# Point mutations in a minibinder against an HxlR-family regulator

The target was an HxlR-family transcriptional regulator from Actinomycetes: MGNQTETHVPDPAPAGAGPRRDWDVRLVPDERGRTRRPEPDCPVEIALTAVSGRWTTLVLRELAHEAHSFGELRGRLPEISAKVLAERLRTLEERGLVNRERLRGFPVRTRYRLTAAGRAVRPLLVELYRTGLAIDAARDGAEPVG

The starting design was a 90-residue minibinder: NNLSEEEMLKILEKIFEENFDLFKEILLEFFEEDDGDDDDEISDEELSKLAYFLFPDFVAMVFSGEISLAEVEKDPEKSFKEFKKYLKSQ

Modelled complex:
Amino acid sequence: MGNQTETHVPDPAPAGAGPRRDWDVRLVPDERGRTRRPEPDCPVEIALTAVSGRWTTLVLRELAHEAHSFGELRGRLPEISAKVLAERLRTLEERGLVNRERLRGFPVRTRYRLTAAGRAVRPLLVELYRTGLAIDAARDGAEPVG
Amino acid sequence: NNLSEEEMLKILEKIFEENFDLFKEILLEFFEEDDGDDDDEISDEELSKLAYFLFPDFVAMVFSGEISLAEVEKDPEKSFKEFKKYLKSQ
């Protein structure tokens, strides 16, 4: 096994300048989450931004299955307005989560597809569903004994 | 293959820029005709962002042969109205 000795001492992690070192490591695994305000580079904020906006998780869900044209997405989500769908697709593209594809052949068509970053959202969508079930179950059946 | 895709795109970009307010107006009509779940007003700034976002889909309509480049040049309003139909029919 190779020698991993480093000659450079890296800068210390950003100090919590105070004496507090009681972060719950399961909720806050490292310094990027050790924030006291919503920082854009916090991984939680990145994930929340990826799914923010009404309809966004449903659009992501349909694109996680396969690429779709604008009209196909409207057909699969028949109550979404054209305006909202266009806004969500534009925002997802701006965030690097969705790309527009031009399909060769006759006629030439465009479709929207998840990027690698967009596909990284899938485990979160699964967990959002599971969490919703747990919340409902706790509300519906949790009567404390005595 | 008299014009390359790049040459056609440059022509379409010029038409789009010269008729930007018209494209936005027709796009707004499309959004307002739609019966989807949305009551929010759209600002002019957001409508402009959506117009730029959807322009590549308009280009795809022309490249598909749904309407010719010559017809877009002659009557941009008609071609933008065809784009509404194109978006609905996808």

The site centered on the target helix running from A82 to E93, with R100, T110 and Y112 on nearby strands and basic residues such as R54, R74 and K83 along one flank. The binder laid its second helix across the helix and strands, rested F30 and F31 against target A82, and ran an acidic loop past the basic flank.

All structures and binding outcomes here were computed, and none was tested by experiment. Each design added one mutation to the incumbent, the best design up to that point, and was judged against it.

## Design 1: E46Q

Binder E46, in the second helix, sat close to the like charge of target E87. With glutamine there, predicted binding was improved, and E46Q entered the incumbent. Q46 made no persistent contact in this model, so the benefit probably came from relieving repulsion while keeping a polar side chain.

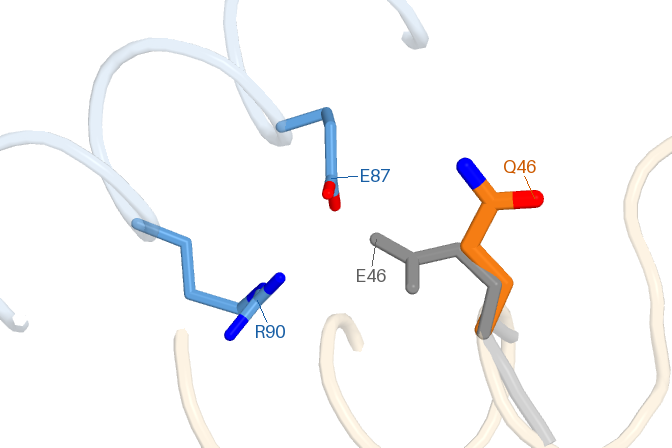
E46Q, with the old side chain in gray, the new one in orange, and target E87 and R90 in blue. Throughout, dashed lines are the polar contacts of just the one model drawn; the description keeps to bonds found in a majority of the models.

## Design 2: Q90I

The binder's last residue, Q90, lay against target G71 and hydrogen-bonded to its backbone. Isoleucine left predicted binding essentially unchanged and was not kept. I90 still touched G71 but lost the hydrogen bond, suggesting that this terminal bond contributed little.

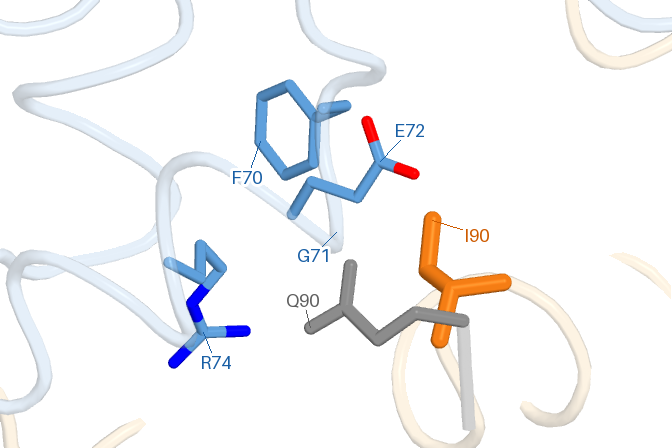
Q90I beside target F70, G71, E72 and R74.

## Design 3: D57E

D57, in the binder's second helix, formed a salt bridge with target R100 and hydrogen bonds with target T110 and Y112. Lengthening it to glutamate made no appreciable difference to predicted affinity, and the incumbent stood. E57 preserved those polar interactions, so the site apparently accepted a carboxylate at either length.

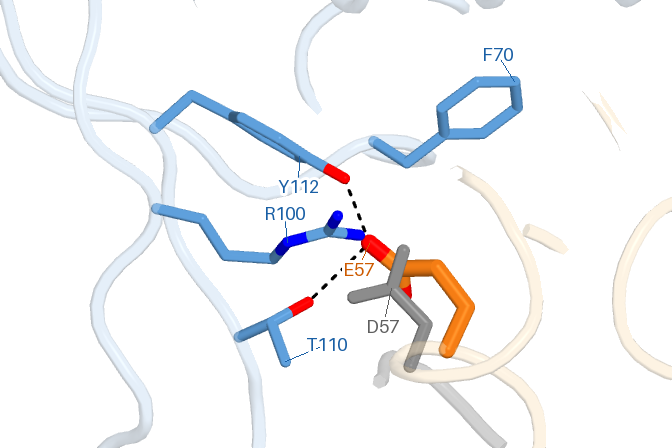
D57E among target F70, R100, T110 and Y112.

## Design 4: D39P

Proline replaced binder D39, a loop residue resting against target V84. The design was about level by the score and was set aside. P39 had no lasting contact with the target, which implied that the touch on V84 was dispensable at this stage.

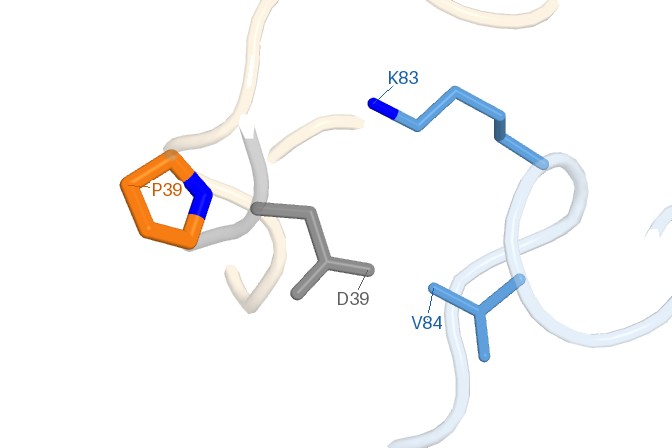
D39P near target K83 and V84.

## Design 5: D40E

The next loop residue, binder D40, used only its backbone to hydrogen-bond with target K83. Glutamate was computed to be favorable, and D40E was carried forward. E40 kept that bond and added a salt bridge to target R88, plausibly because the extra methylene brought its carboxylate within reach. Elsewhere, binder D37 and D38 gained contact with target W55 and S81, respectively, while binder E5 lost a salt bridge to target R104.

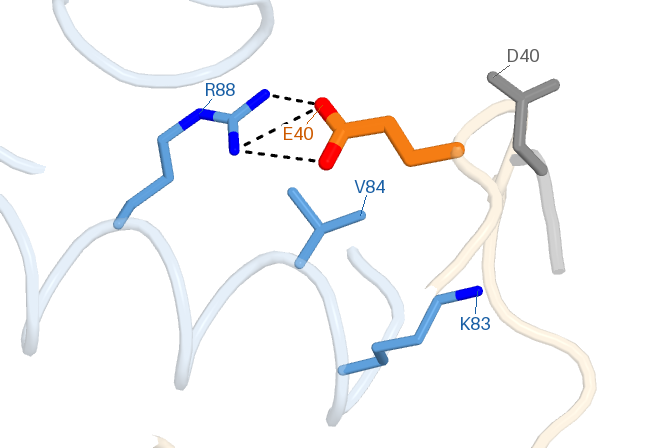
D40E with target K83, V84 and R88.

## Design 6: D38S

Binder D38 leaned on target S81 and paired with the charge of target K83. Predicted affinity was lower with serine, so the aspartate stayed. S38 offered only a hydrogen bond to K83, and a small neutral hydroxyl was probably a poor substitute for an acid beside this basic surface.

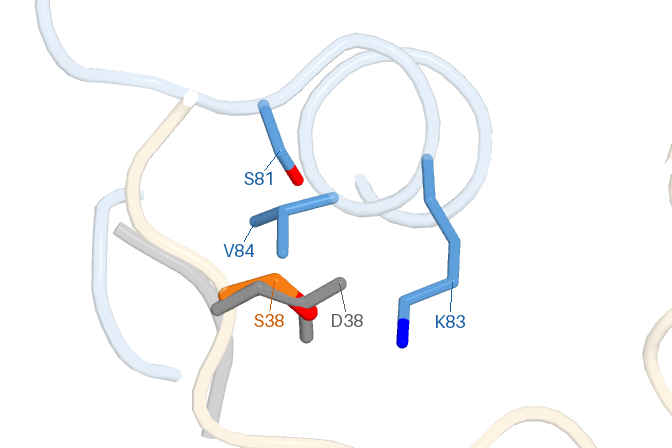
D38S next to target S81, K83 and V84.

## Design 7: D37K

This mutation reversed the charge of binder D37, which had a salt bridge to target R54, a contact with W55 and a backbone-to-backbone hydrogen bond with E79. Lysine was predicted to improve binding and joined the incumbent.

K37 lay along target E79, I80 and S81 and hydrogen-bonded to the backbone of P78, despite the nearby positive charge of target R74. Meanwhile, binder D38 gave up its salt bridge to target K83 and its packing against S81, and inherited the former contacts of D37. The gain likely came from this rearrangement, in which the loop covered new surface while still supplying an acid to target R54.

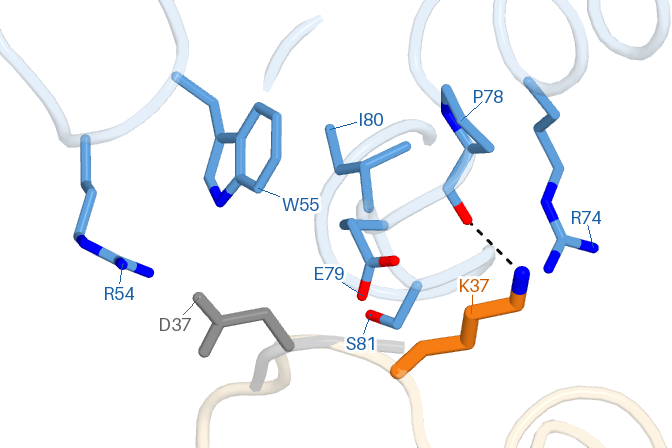
D37K with target R54, W55, R74 and P78 through S81.

## Design 8: K37H

Histidine was then tried in place of binder K37, which ran along target P78 through S81. Predicted binding was reduced, and lysine was retained. H37 found no stable partner, and binder D38 returned to target K83, abandoning R54, W55 and E79. The long, flexible lysine therefore seemed to support the arrangement of its neighbor as well.

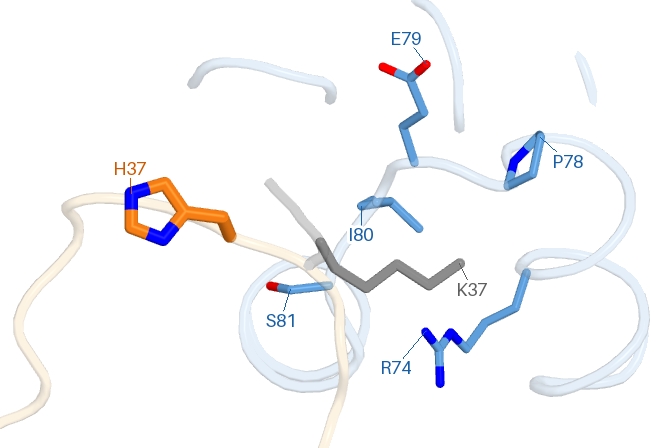
K37H alongside target R74 and P78 through S81.

## Design 9: A70E

Binder A70, in the third helix, had no sustained contact with the target. Glutamate was computed to be neutral and was not adopted. E70 also stayed out of the interface, the likely reason it mattered so little, although a hydrogen bond between binder Q46 and target E87, present by now in the incumbent, disappeared.

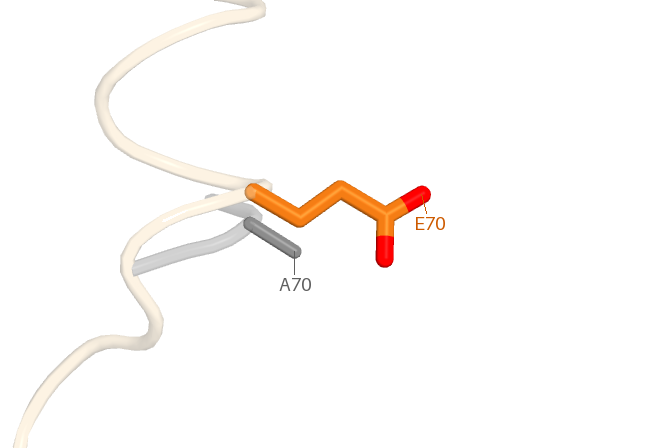
A70E, with no target residue close enough to be drawn.

## Design 10: L54F

L54, in the binder's second helix, only grazed target R100. The phenylalanine design was superior by the score and became the incumbent. F54 settled against target A86, and binder F30 gained contact with target F70, while binder L50 and S64 lost touch with target E87 and V108, respectively. The larger ring probably filled space beside the small alanine that leucine had left open.

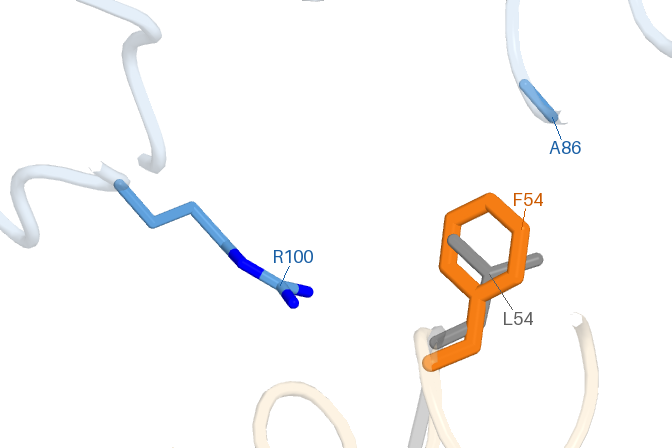
L54F with target A86 and R100.

## Design 11: F53M

Binder F53 nestled among target L89, R90, E93, R100 and Y112, with its backbone hydrogen-bonded to R100. Methionine gave much lower predicted affinity and was rejected. M53 kept the backbone bond and still touched target R90, R100 and Y112, but missed L89 and E93. Hydrophobicity alone was apparently insufficient without the breadth of the ring.

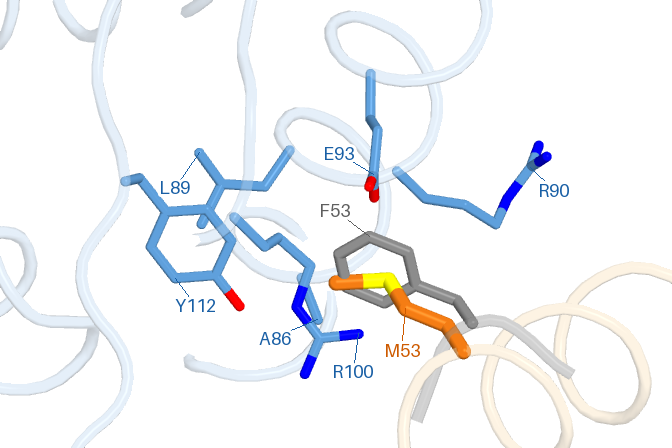
F53M amid target L89, R90, E93, R100 and Y112.

## Design 12: Q46F

Phenylalanine replaced binder Q46, which was hydrogen-bonded to target E87. The mutation was predicted to impair binding, so glutamine remained. F46 lay against target K83 and E87 but could not supply the hydrogen bond, and binder K37 lost its hold on target P78 and S81. Taken with E46Q, this suggested that a neutral polar group suited this charged patch better than an acid or a hydrophobic ring.

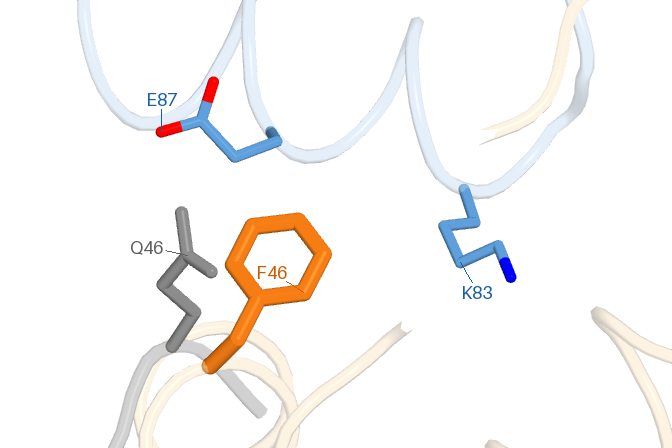
Q46F beside target K83 and E87.

## Design 13: D34P

In the binder's loop, D34 formed a salt bridge with target R74, touched S81 and A82, and hydrogen-bonded to the A82 backbone. With proline, predicted affinity was about the same, and the incumbent was left as it was. P34 maintained none of those interactions, and the contacts did not explain why losing them cost so little.

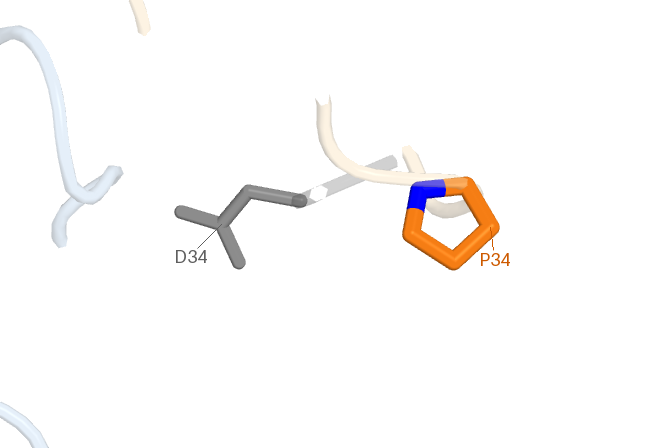
D34P, with the old binder laid onto the new pose and no target residue near enough to be drawn.

## Design 14: L50A

Binder L50, in the second helix, pressed against target A86 and R90. Trimming it to alanine was computed to be strongly unfavorable, and leucine stayed. A50 merely brushed R90, while binder F53 lost contact with target E93, and hydrogen bonds from binder Q46 to target E87 and binder D38 to target S81 vanished. The leucine probably both buried surface and seated the helix for its neighbors.

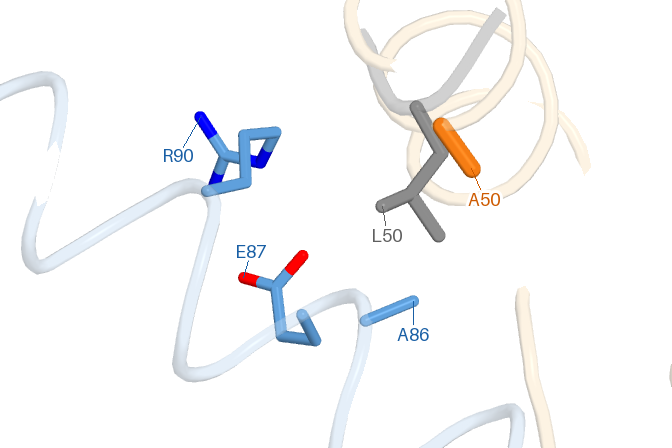
L50A with target A86, E87 and R90.

## Design 15: E66I

Binder E66, in a later loop, rested on target F106 and P107 and hydrogen-bonded to the backbone of V108. Predicted binding was effectively unchanged by isoleucine, which was not carried forward. I66 kept the packing without the hydrogen bond. Binder S64 regained target V108 and binder Y86 lost a hydrogen bond to target T110, so small changes may have canceled.

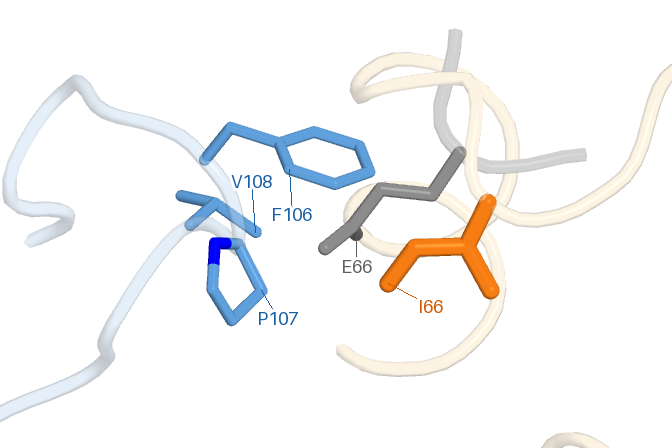
E66I near target F106, P107 and V108.

## Design 16: F53E

Glutamate took the place of the binder's F53 ring, which sat among target L89, R90, E93, R100 and Y112. This design was far inferior by the score and was discarded. E53 formed a salt bridge with target R100, but lost L89 and Y112 and came near the like charge of E93. The ion pair presumably could not repay the missing packing and the added repulsion.

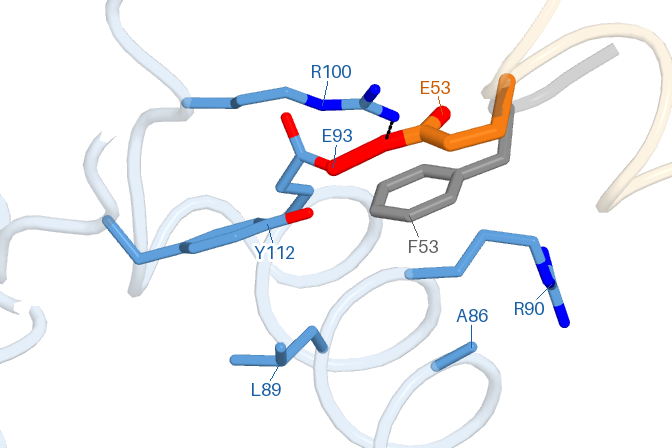
F53E among target L89, R90, E93, R100 and Y112.

## Design 17: D57Y

By this point binder D57 had salt bridges to target R100 and R102. Tyrosine sharply reduced predicted binding, and the aspartate was kept. Y57 lay against target F70 and R100 and hydrogen-bonded to Y112, but the salt bridges were gone and the pose shifted, separating binder F30 and F31 from target F70 and A86, respectively. Since glutamate had been tolerated, lost charge, added bulk or both were the likely cause.

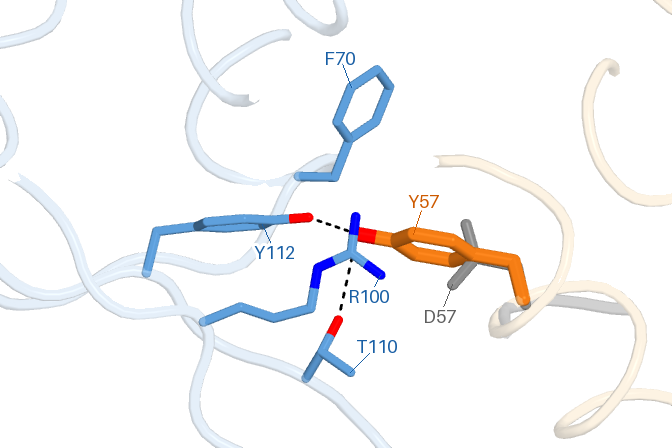
D57Y with target F70, R100, T110 and Y112, the old binder laid onto the new pose.

## Design 18: F53D

Binder F53, spanning target L89, R90 and E93 on the helix and R100 and Y112 on the strands, was changed to aspartate. Predicted affinity fell steeply, and the incumbent held. D53 made salt bridges with target R90 and R100 but no longer reached L89, E93 or Y112. As with methionine and glutamate, the simplest reading was that the replacement failed to fill the space occupied by the ring.

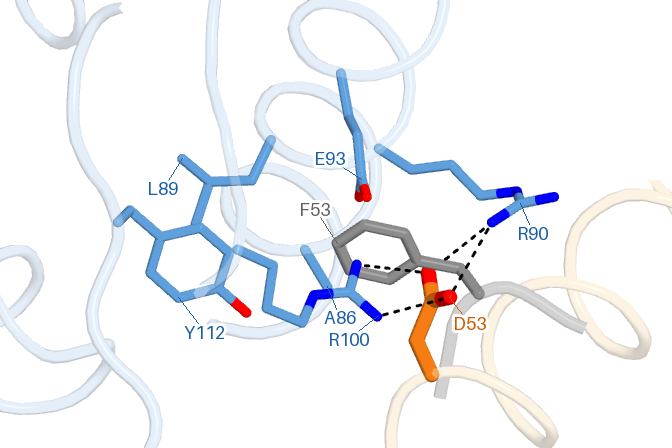
F53D with target L89, R90, E93, R100 and Y112.

## Design 19: E66Q

Glutamine removed the charge from binder E66, which touched target F106 and P107 and bonded to the V108 backbone. Predicted binding scarcely moved, and the mutation was not kept. Q66 reproduced all of those contacts. Together with E66I, this suggested that the position had little need for a charge.

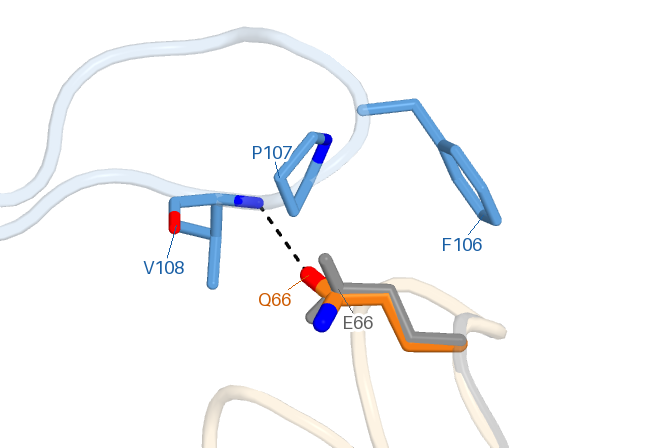
E66Q beside target F106, P107 and V108.

## The final design: D37K, D40E, E46Q and L54F

The best design overall was design 10, whose four accumulated mutations gave it much higher predicted affinity than the start and a confidently modelled interface: NNLSEEEMLKILEKIFEENFDLFKEILLEFFEEDDGKDDEEISDEQLSKLAYFFFPDFVAMVFSGEISLAEVEKDPEKSFKEFKKYLKSQ

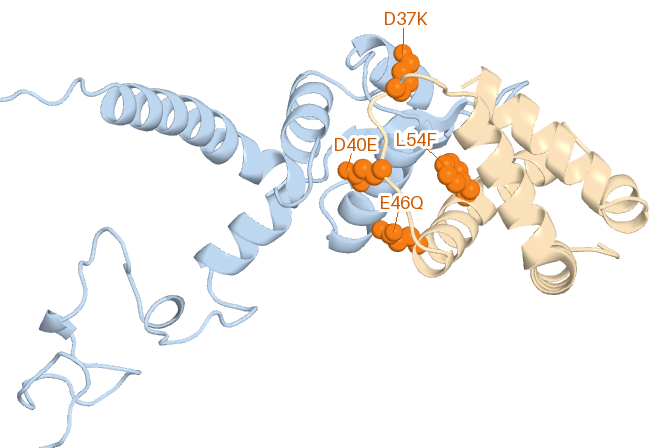
The final complex, with the target in pale blue, the binder in pale orange and the side chains that differ from the start as orange spheres.

## What this target wants from a binder

The predictions favored a hydrophobic center on the binder's second helix: phenylalanine at 53 between the target's helix and strands, leucine at 50 over target A86 and R90, and phenylalanine at 54 against A86. Flanking it, they favored an acid at binder position 57 facing target R100 and R102, and a neutral amide at 46 beside target E87.

In the binder's loop, the preferred combination was lysine at 37 along target P78 through S81, an acid at 38 near target R54 or K83, and glutamate at 40 reaching target R88. Binder positions 34, 39, 66, 70 and 90 tolerated the substitutions tried, even where those removed contacts.

The changes to avoid, by these predictions, were above all shrinking binder L50, exchanging the F53 ring for methionine or an acid, and putting a bulky neutral residue at 57. Histidine at 37, serine at 38 and phenylalanine at 46 carried smaller but clear penalties. Although the site was rich in arginine, new salt bridges at its center did not make up for lost aromatic packing in the models.